Student: One residue stands out on this target: an arginine on a helix, carrying a positive charge that an antibody can answer with a negative one. The target is the type I restriction enzyme HindI endonuclease subunit-like C-terminal domain-containing protein, from bacteria. The binder is a nanobody, and both chains are numbered sequentially from their first residue.

Target sequence: MRENLSEEELVIFDILTRPAPALSADERAEVKKVARDLLSRLKTLLVLNWRQKSAARSSLKLAIEDTLDSGLPRAYTPELYGQKCSAIFEHEYESYPEGDAGVYAGAG
Starting nanobody sequence: EVQLVESGGGLVQTGGSLRLSCTASGSLSSIGDLGWYRQVPGTQYELVAGIISSGRTAYEDSVKGRFTISRDNAKNTLYLQMNSLKPEDTGMYYCAGYDRETRRNSWGQGTQVTVSS

Modelled complex:
């Protein structure tokens, strides 16, 4: 496992931690893992024209909710979870307007 | 690495039903997010239905109420039940999912669905 975050992962990590609750070093490491896992998972859902496709948008929102709910430390309150879910979705919406070409690797 | 194989496509009349199956060579639990995609020749792939690891589902507006995605982890199989089929549902249907080991989508070879008027 890589110890350093890529630039794209760092943006997600910054969203998750600006602001953050008080976090221990172990909890901060958990948030780094969430940023990595989230980016790789979300990129598989960014199909062409995903912003205009209800299945793709909904799948992305569900995946964000699932990843943050299962991975973030308990110090994140339900309200902060909601704010982070919205912020992550808006970041993906602005950063991948046409999707990610890697989604289709291996398609027939 | 997990391989996905689709089956259940065929020729059906408008208003008919088909059930597509997608069987995984390994454990389906190693693939978190799964979906059914379709492509009409000359167009781009469209995600028509998705199911994430928690079991929550999402559908394209054009298939809501007609299609149902489900997974059976014990059988390593993903399903798409397609009811009230229309000619615009014609296309090659692929299952695909996020393989956590490779951190990429794995895609099946596809199964043809043809809906005649």
């Amino acid at each position: 496992m890589r110890e350093n975050l890529s630039e794209e992962e760092l943006v997600i990590f910054d969203i998750l931690t600006r602001p953050a609750p008080a976090l221990s070093a172990d909890e901060r490491a958990e948030v780094k893992k969430v940023a990595r896992d989230l980016l790789s998972r979300l990129k598989t859902l960014l199909v062409l024209n995903w912003r205009q496709k209800s299945a793709a948008r909904s799948s992305l929102k569900l995946a964000i909710e699932d990843t943050l709910d299962s991975g973030l430390p308990r110090a994140y309150t339900p309200e902060l979870y909601g704010q982070k879910c919205s912020a992550i979705f808006e970041h993906e919406y602005e950063s991948y307007p046409e999707g990610d070409a890697g989604v289709y690797a291996g398609a027939g | 690495e997990v391989q996905l194989v689709e089956s259940g496509g065929g020729l059906v009349q408008t208003g008919g039903s088909l059930r597509l199956s997608c069987t995984a060579s390994g454990s389906l639990s190693s693939i978190g997010d799964l979906g059914w995609y379709r492509q009409v020749p000359g167009t781009q792939y469209e995600l028509v239905a998705g199911i994430i690891s928690s079991g929550r589902t999402a559908y394209e507006d054009s298939v809501k109420g007609r299609f149902t995605i489900s997974r059976d982890n014990a059988k390593n199989t993903l399903y798409l039940q397609m009811n009230s089929l229309k000619p615009e549902d014609t296309g090659m249907y692929y299952c695909a999912g996020y393989d956590r080991e490779t951190r990429r989508n794995s895609w099946g070879q596809g199964t043809q669905v043809t809906v005649s008027s």

How does the nanobody meet that arginine at the start?

Tutor: The arginine is the target's R41. The binder's D33, in CDR1, forms a salt bridge with it, and Y98, in CDR3, lies against it and the neighbouring S40. Further along, CDR2 covers a strip of small residues, A55, S58 and S59, and reaches the target's L62 and D66. Framework residues fill in the edges. Keep in mind that the structures and the binding effects are all computed estimates, and no experiment has tested them.

Student: The first candidate makes one replacement in CDR2, R56->N. R56 lies against the target's L62 and forms a salt bridge with E65. What does the shorter, uncharged side chain do?

Tutor: The predicted effect is positive, so N56 is carried forward. N56 still rests against L62, but the salt bridge to E65 is gone. The contacts alone don't explain the gain. One possible inference is that a flexible, charged arginine pays a cost for being held in place that asparagine avoids.

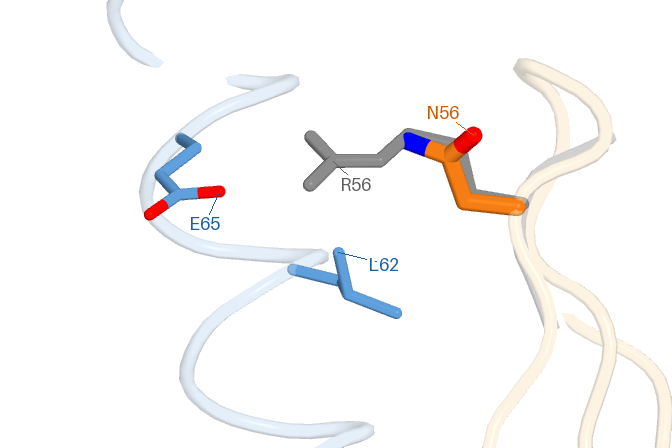
R56->N in close-up, with the old side chain in gray, the new one in orange and the target's L62 and E65 in blue. Throughout, dashed lines are the polar contacts of just the one model drawn; the text follows the consensus of the predictions, so the two can differ.

Student: Next come two replacements together, I52->T in CDR2 and Y98->W in CDR3. I52 sits against the target's L62 and D66. Y98 hydrogen-bonds to S40 and lies against S40, R41 and T44.

Tutor: This pair is expected to reduce affinity by a large margin, and the current lead stays as it was. T52 keeps L62 but loses D66. W98 keeps its bond to S40 and reaches D37, yet gives up T44. Hydrogen bonds from S53, E60 and N105 disappear too. Threonine's smaller, more polar side chain probably suits L62 less well, but the pair can't show which replacement does the harm.

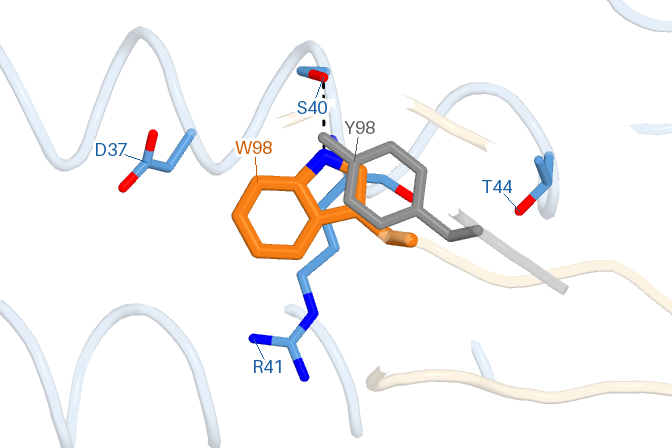
Y98->W in close-up, beside the target's D37, S40, R41 and T44.

Student: Now a gentler change at the same CDR2 position, I52->V, with N105->Q in CDR3. I52 still covers L62 and D66, while N105 touches T44 and its side chain hydrogen-bonds to the backbone of V103.

Tutor: Negative again in the predictions, though less severely, so the lead is unchanged. V52 keeps L62 and loses D66. Q105 stays against T44 without the bond to V103, and S53 drops its hydrogen bond to D66. Valine is one carbon shorter than isoleucine, which may be why D66 falls out of reach. How the loss divides between the two positions is unknown.

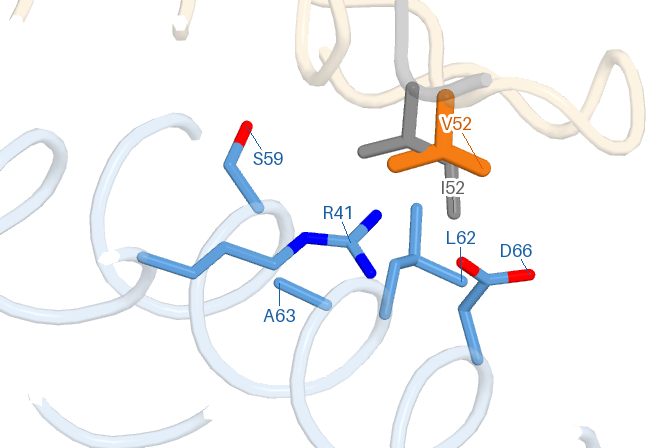
I52->V in close-up, with the target's R41, S59, L62, A63 and D66 drawn.

Student: The next candidate puts greasy side chains at two loop positions, G32->L in CDR1 and N105->M in CDR3. G32 has no lasting contact with the target; N105 has the T44 and V103 contacts we just covered.

Tutor: Together they are expected to enhance affinity, and both are carried forward. L32 now lies against the target's R41. M105 keeps T44 but not the bond to V103, and S53 loses its bond to D66. Elsewhere, D33 touches L45 and Y45 touches A107. The likely reason is extra nonpolar surface buried at the interface, with the credit shared between the two.

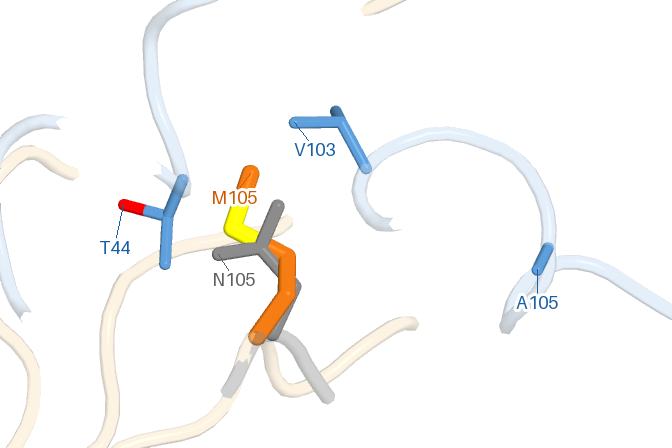
N105->M in close-up, near the target's T44, V103 and A105.

Student: On that new lead, S53->T in CDR2 is paired with Y98->A in CDR3. S53 only grazes D66, whereas Y98 has its hydrogen bond to S40 and its contacts with S40, R41 and T44.

Tutor: The predicted effect is strongly negative, and neither replacement is kept. T53 and A98 both end up without a lasting target contact. Alanine has neither the ring nor the hydroxyl of tyrosine, so losing that side chain is a plausible cause, but this pair doesn't prove it.

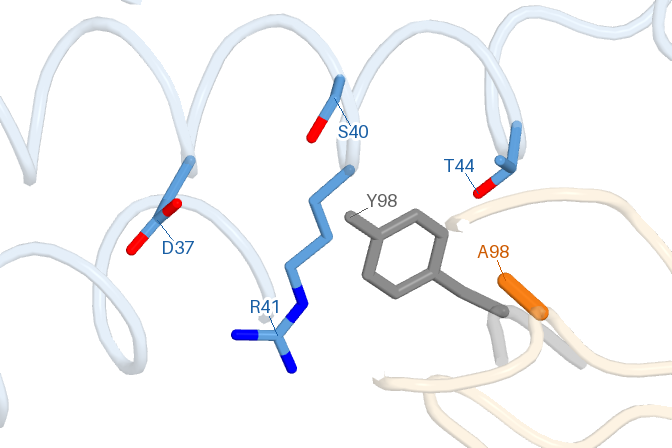
Y98->A in close-up, with the target's D37, S40, R41 and T44.

Student: What about D33->W in CDR1 with I52->L in CDR2? D33 holds the salt bridge to R41 and touches L45; I52 covers L62 and D66.

Tutor: Affinity is expected to fall steeply, so the lead stands. The model doesn't settle on a reliable arrangement, which means the new contacts can't be read. Tryptophan is bulky and has no negative charge to offer R41, a reasonable suspicion, though I52->L came along with it.

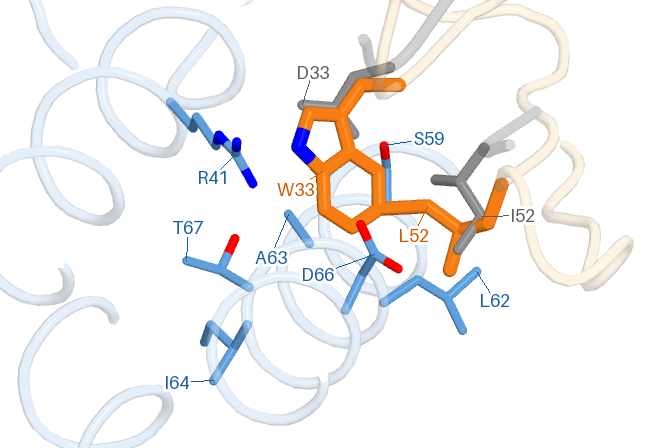
D33->W and I52->L in close-up, with target residues including R41, L45's neighbourhood aside, L62, A63 and D66.

Student: Then Y98->A is tried by itself. The tyrosine it removes bonds to S40 and lies against S40, R41 and T44.

Tutor: Even alone, it brings a large predicted loss, and Y98 stays. A98 has no steady contact, and the whole binder shifts on the target. Y45 leaves Y104 and A107, and E60 loses its bond to the backbone of S54, while D61 gains contact with S54. In this lead, the tyrosine seems to help hold the binder in position, an inference from the shift.

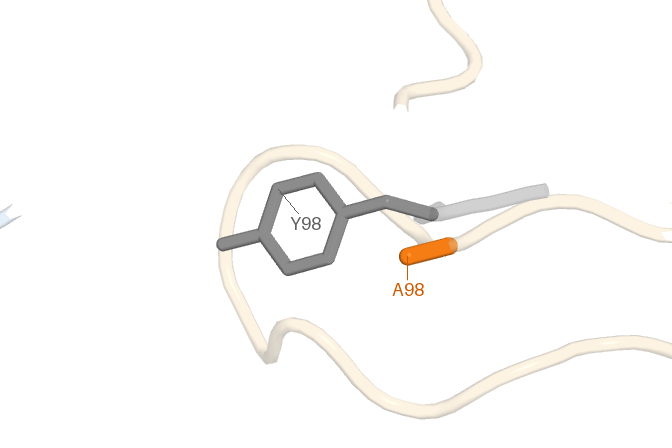
Y98->A in close-up, with the old binder laid onto the new pose and no target residue near enough to be drawn.

Student: Position 33 comes up again, now as D33->F with S53->G in CDR2. D33 has its salt bridge to R41 and its contact with L45, and S53 just brushes D66.

Tutor: The prediction is heavily negative, and the lead doesn't change. Once more there is no trustworthy arrangement to read contacts from. Phenylalanine, like tryptophan, can't supply the negative charge that pairs with R41. That fits both results at this position, but each came with a second replacement.

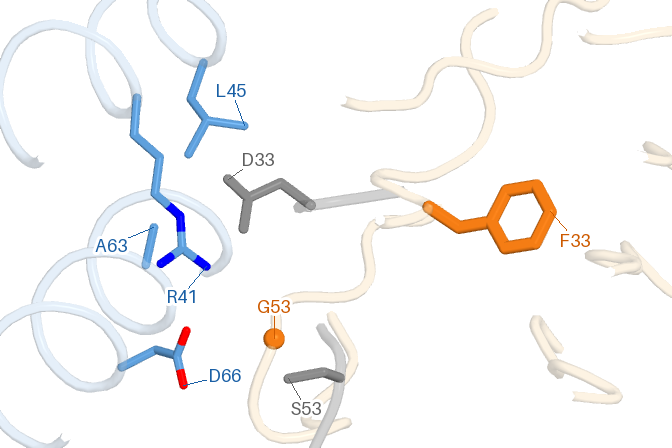
D33->F and S53->G in close-up, with the variant laid onto the earlier design's pose beside the target's R41, L45, A63 and D66.

Student: A single replacement in CDR3 now, R103->E. R103 forms a salt bridge with the target's D37. What happens when its charge is reversed?

Tutor: It is expected to reduce affinity greatly, and R103 is retained. E103 finds no lasting contact. Y45 also leaves Y104, and W107 loses its contact with G106 and its bond to the backbone of V103. The simplest inference is charge: a glutamate facing D37 would be repelled where arginine was attracted.

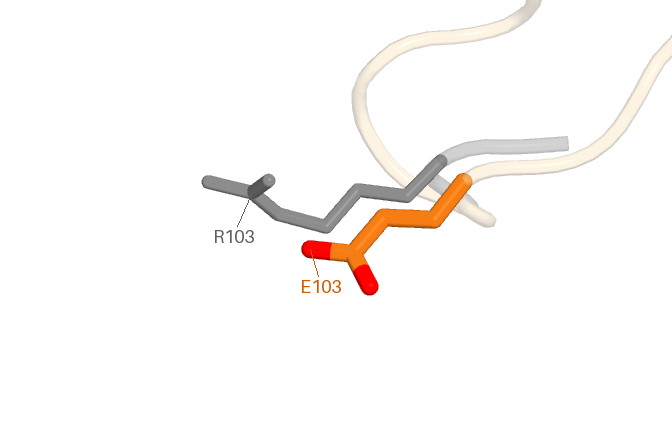
R103->E in close-up, with the old binder laid onto the new pose and no target residue near enough to be drawn.

Student: Two CDR2 replacements follow, G50->S and Y59->T. G50 makes only slight contact with the target's S59, and Y59 hydrogen-bonds to S54 through its own backbone.

Tutor: The predicted effect is positive, and both join the current lead. S50 now hydrogen-bonds to S59. T59 gives up the backbone bond and just skims S54 and A55, but A58 gains contact with S59 and E60 gains a bond to S54. A small polar side chain at 50 plausibly suits the serine opposite, although the two replacements weren't separated.

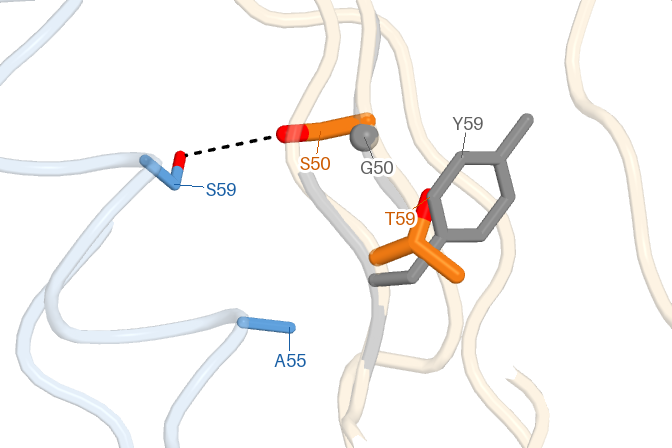
G50->S and Y59->T in close-up, with the target's A55 and S59.

Student: Next, L32->G and M105->N restore the starting residues at both positions. L32 rests against R41, and M105 against T44.

Tutor: Undoing the pair is predicted to cost a great deal, so leucine and methionine remain. G32 hardly meets R41. N105 actually gains hydrogen bonds to T44 and to the backbones of S40 and R41, but the binder shifts, N56 leaves L62, and A58 leaves S58 and S59. R100 pairs with D66 but also comes near R41, a like charge. The lost nonpolar surface may matter more than the new bonds, consistent with the gain when the pair went in.

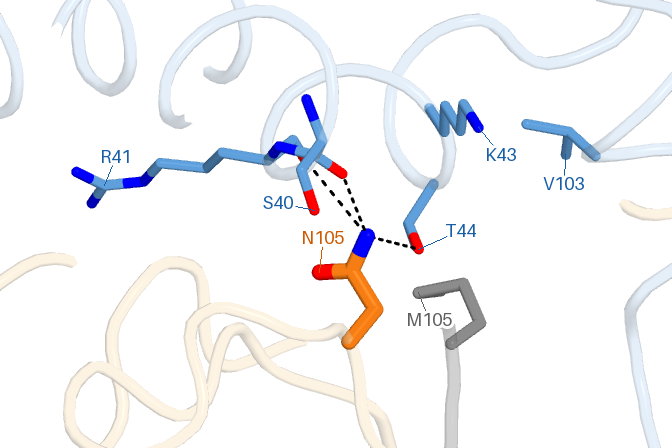
M105->N in close-up, with the target's S40, R41, K43, T44 and V103.

Student: Back in CDR2, A58->T comes with T59->I. A58 nestles against A55, S58 and S59, while T59 makes light contact with S54 and A55.

Tutor: A large loss is predicted, and the lead is kept. The modelled arrangement is too uncertain to give contacts. Both new side chains are larger than the old ones, so crowding against this close-fitting strip is possible, but neither can be singled out.

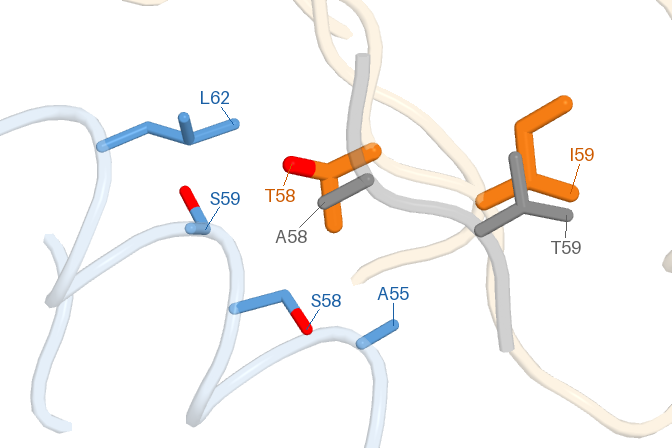
A58->T and T59->I in close-up, with the target's A55, S58, S59 and L62.

Student: I52->V returns, this time with T59->Y, which restores the original tyrosine. I52 covers L62 and D66; T59 skims S54 and A55.

Tutor: This candidate is expected to reduce affinity, and it isn't adopted. V52 loses D66 and keeps only a trace of L62. Y59 recovers its backbone bond to S54, but A58 loses A55 and S59, and E60 loses its bond to S54. Valine's shorter reach is again a fair inference, with position 59 possibly contributing.

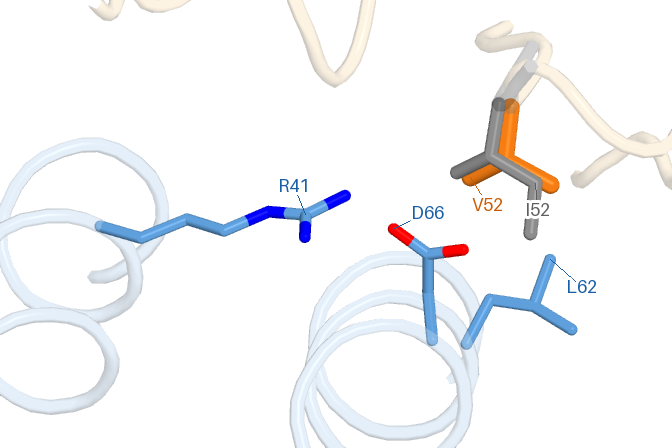
I52->V in close-up, with the target's R41, L62 and D66.

Student: Now S50->N and A58->I, both in CDR2. S50 hydrogen-bonds to S59, and A58 sits on A55, S58 and S59.

Tutor: The predictions turn negative, so S50 and A58 stay. N50 keeps the bond to S59, and I58 keeps its neighbours while adding L62. But N56 is displaced from L62, E60 loses S54, and R103 moves close to R36, a like charge. The bulk of I58 may be pushing its surroundings aside, though N50 could share the blame.

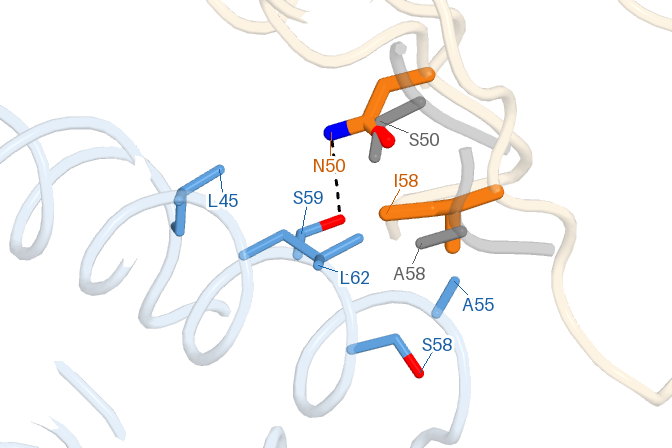
S50->N and A58->I in close-up, with the target's L45, A55, S58, S59 and L62.

Student: Consider T57->Q in CDR2 with Y98->E in CDR3. T57 scarcely meets L62; Y98 has its usual bond to S40 and contacts with S40, R41 and T44.

Tutor: Affinity is expected to drop, and the lead holds. Q57 contacts L62 as faintly as before. E98 keeps T44 but loses S40 and R41, and L32 comes away from R41 as well. Glutamate lacks the aromatic ring that covered this surface, a likely factor, and its charge doesn't earn a contact with R41 here.

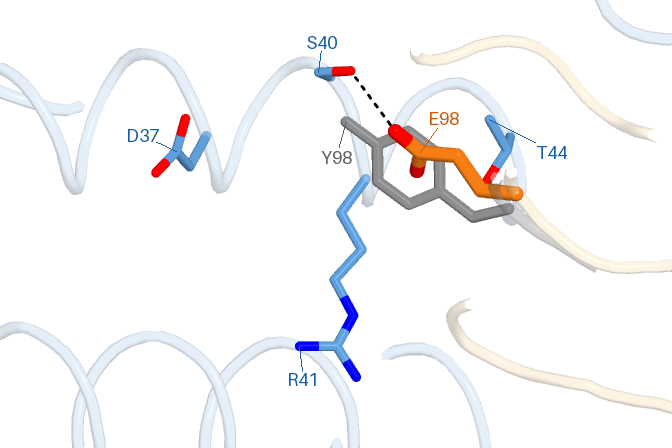
Y98->E in close-up, with the target's D37, S40, R41 and T44.

Student: And T59->D in CDR2 with Y98->L in CDR3? T59 lightly touches S54 and A55, and Y98 is placed as before.

Tutor: The predicted effect is negative and large, so both are dropped. No dependable arrangement emerges, so the contacts can't explain the result. Leucine can't make tyrosine's hydrogen bond to S40, but the aspartate at 59 is an equally open suspect.

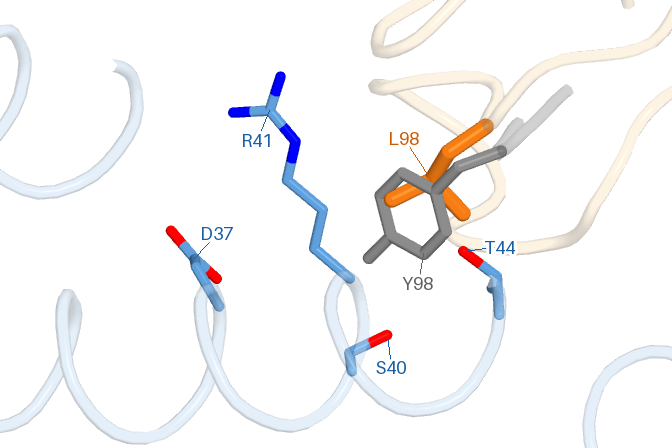
Y98->L in close-up, with the target's D37, S40, R41 and T44.

Student: Next, L32->E in CDR1 with I52->L in CDR2. L32 lies against R41, and I52 against L62 and D66.

Tutor: Predicted affinity is essentially unchanged, so the lead stays in place. E32 still lies against R41, though near D66, a like charge. L52 keeps both L62 and D66. Leucine matches isoleucine in size and greasiness, which probably explains why it is tolerated. That also makes D33->W the likelier culprit in the earlier candidate that carried I52->L.

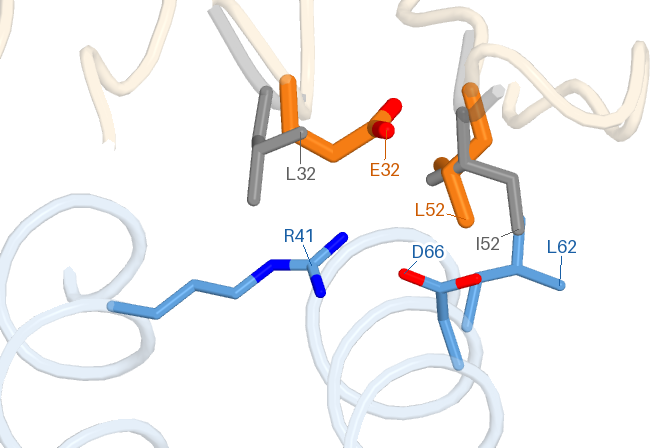
L32->E and I52->L in close-up, with the target's R41, L62 and D66.

Student: Then A58->R in CDR2 with R103->N in CDR3. A58 fits against A55, S58 and S59. R103 forms the salt bridge with D37 and a backbone hydrogen bond to S40.

Tutor: This is expected to reduce affinity sharply, and neither is taken up. The model gives no reliable placement. Asparagine has no positive charge for D37, and arginine is far larger than alanine; either could be responsible.

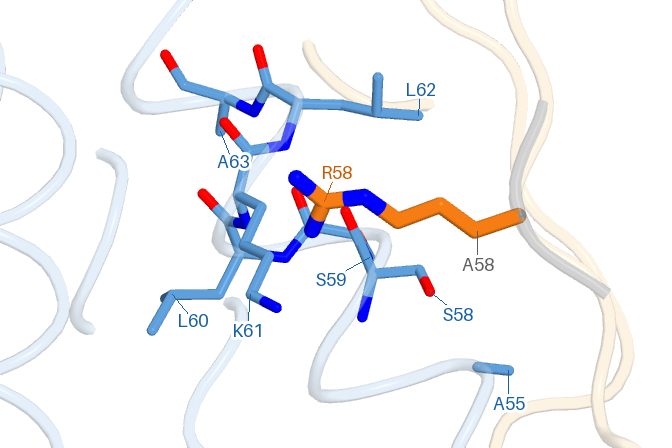
A58->R in close-up, with the variant laid onto the earlier design's pose beside target residues including A55, S58, S59 and L62.

Student: Y98->A is tried alone once more, now on a lead that carries S50 and T59. Y98 still bonds to S40 and covers S40, R41 and T44.

Tutor: This time the predicted effect is close to neutral, and the lead keeps its tyrosine. A98 retains T44 but loses S40 and R41. Y37 gains Y104, and R103 gains a bond to the backbone of D37. Those gains may offset the loss. So the tyrosine's importance depends on the rest of the design, and the contacts don't fully show why.

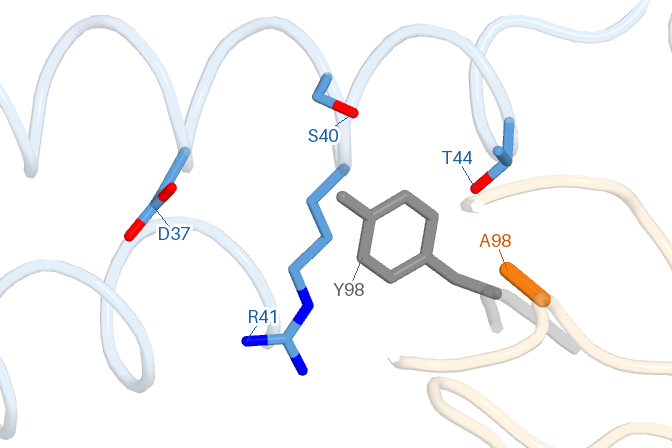
Y98->A in close-up, with the target's D37, S40, R41 and T44.

Student: Which design is the overall best, then?

Tutor: The one carrying G32->L, G50->S, R56->N, Y59->T and N105->M. Its predicted improvement over the start is large.

Final nanobody sequence: EVQLVESGGGLVQTGGSLRLSCTASGSLSSILDLGWYRQVPGTQYELVASIISSGNTATEDSVKGRFTISRDNAKNTLYLQMNSLKPEDTGMYYCAGYDRETRRMSWGQGTQVTVSS

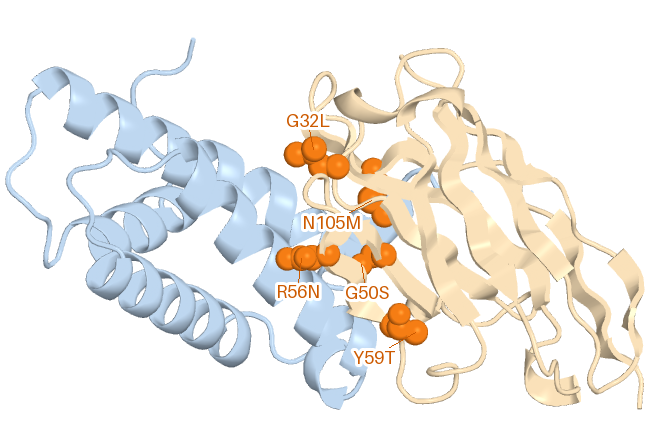
The whole final complex, with the target in pale blue, the binder in pale orange and the side chains that differ from the start as orange spheres.

Student: What does this target want from a binder?

Tutor: The predictions favor matching charge first. R103 should stay positive opposite D37: reversing it alone is very costly. D33 should stay negative opposite R41, since both aromatic replacements fail, though each had a partner.

Position 52 wants a full-sized aliphatic side chain against L62 and D66. Isoleucine serves, leucine appears tolerated, and valine and threonine appear only in losing pairs.

Along A55, S58 and S59, the predictions favor staying small: alanine at 58 and serine at 50. Threonine, isoleucine and arginine at 58 all sit in losing pairs, so bulk there is best avoided. Threonine at 59 belongs to the best design, but its own share is unproven.

L32 and M105 are favored as a pair beside R41 and T44, although glutamate at 32 looks tolerable. At 56, asparagine beats arginine despite the lost salt bridge, so an added charge pair isn't automatically a gain.

Y98 is the sensible default over S40, R41 and T44, but not a fixed rule: alanine is very costly in one lead and nearly neutral in a later one. Tryptophan, glutamate and leucine there all come in losing pairs.

Finally, framework residues such as E46, near K53, and W107, near Y104, G106 and A107, also support the modelled interface. They were never varied, so their importance remains an open question.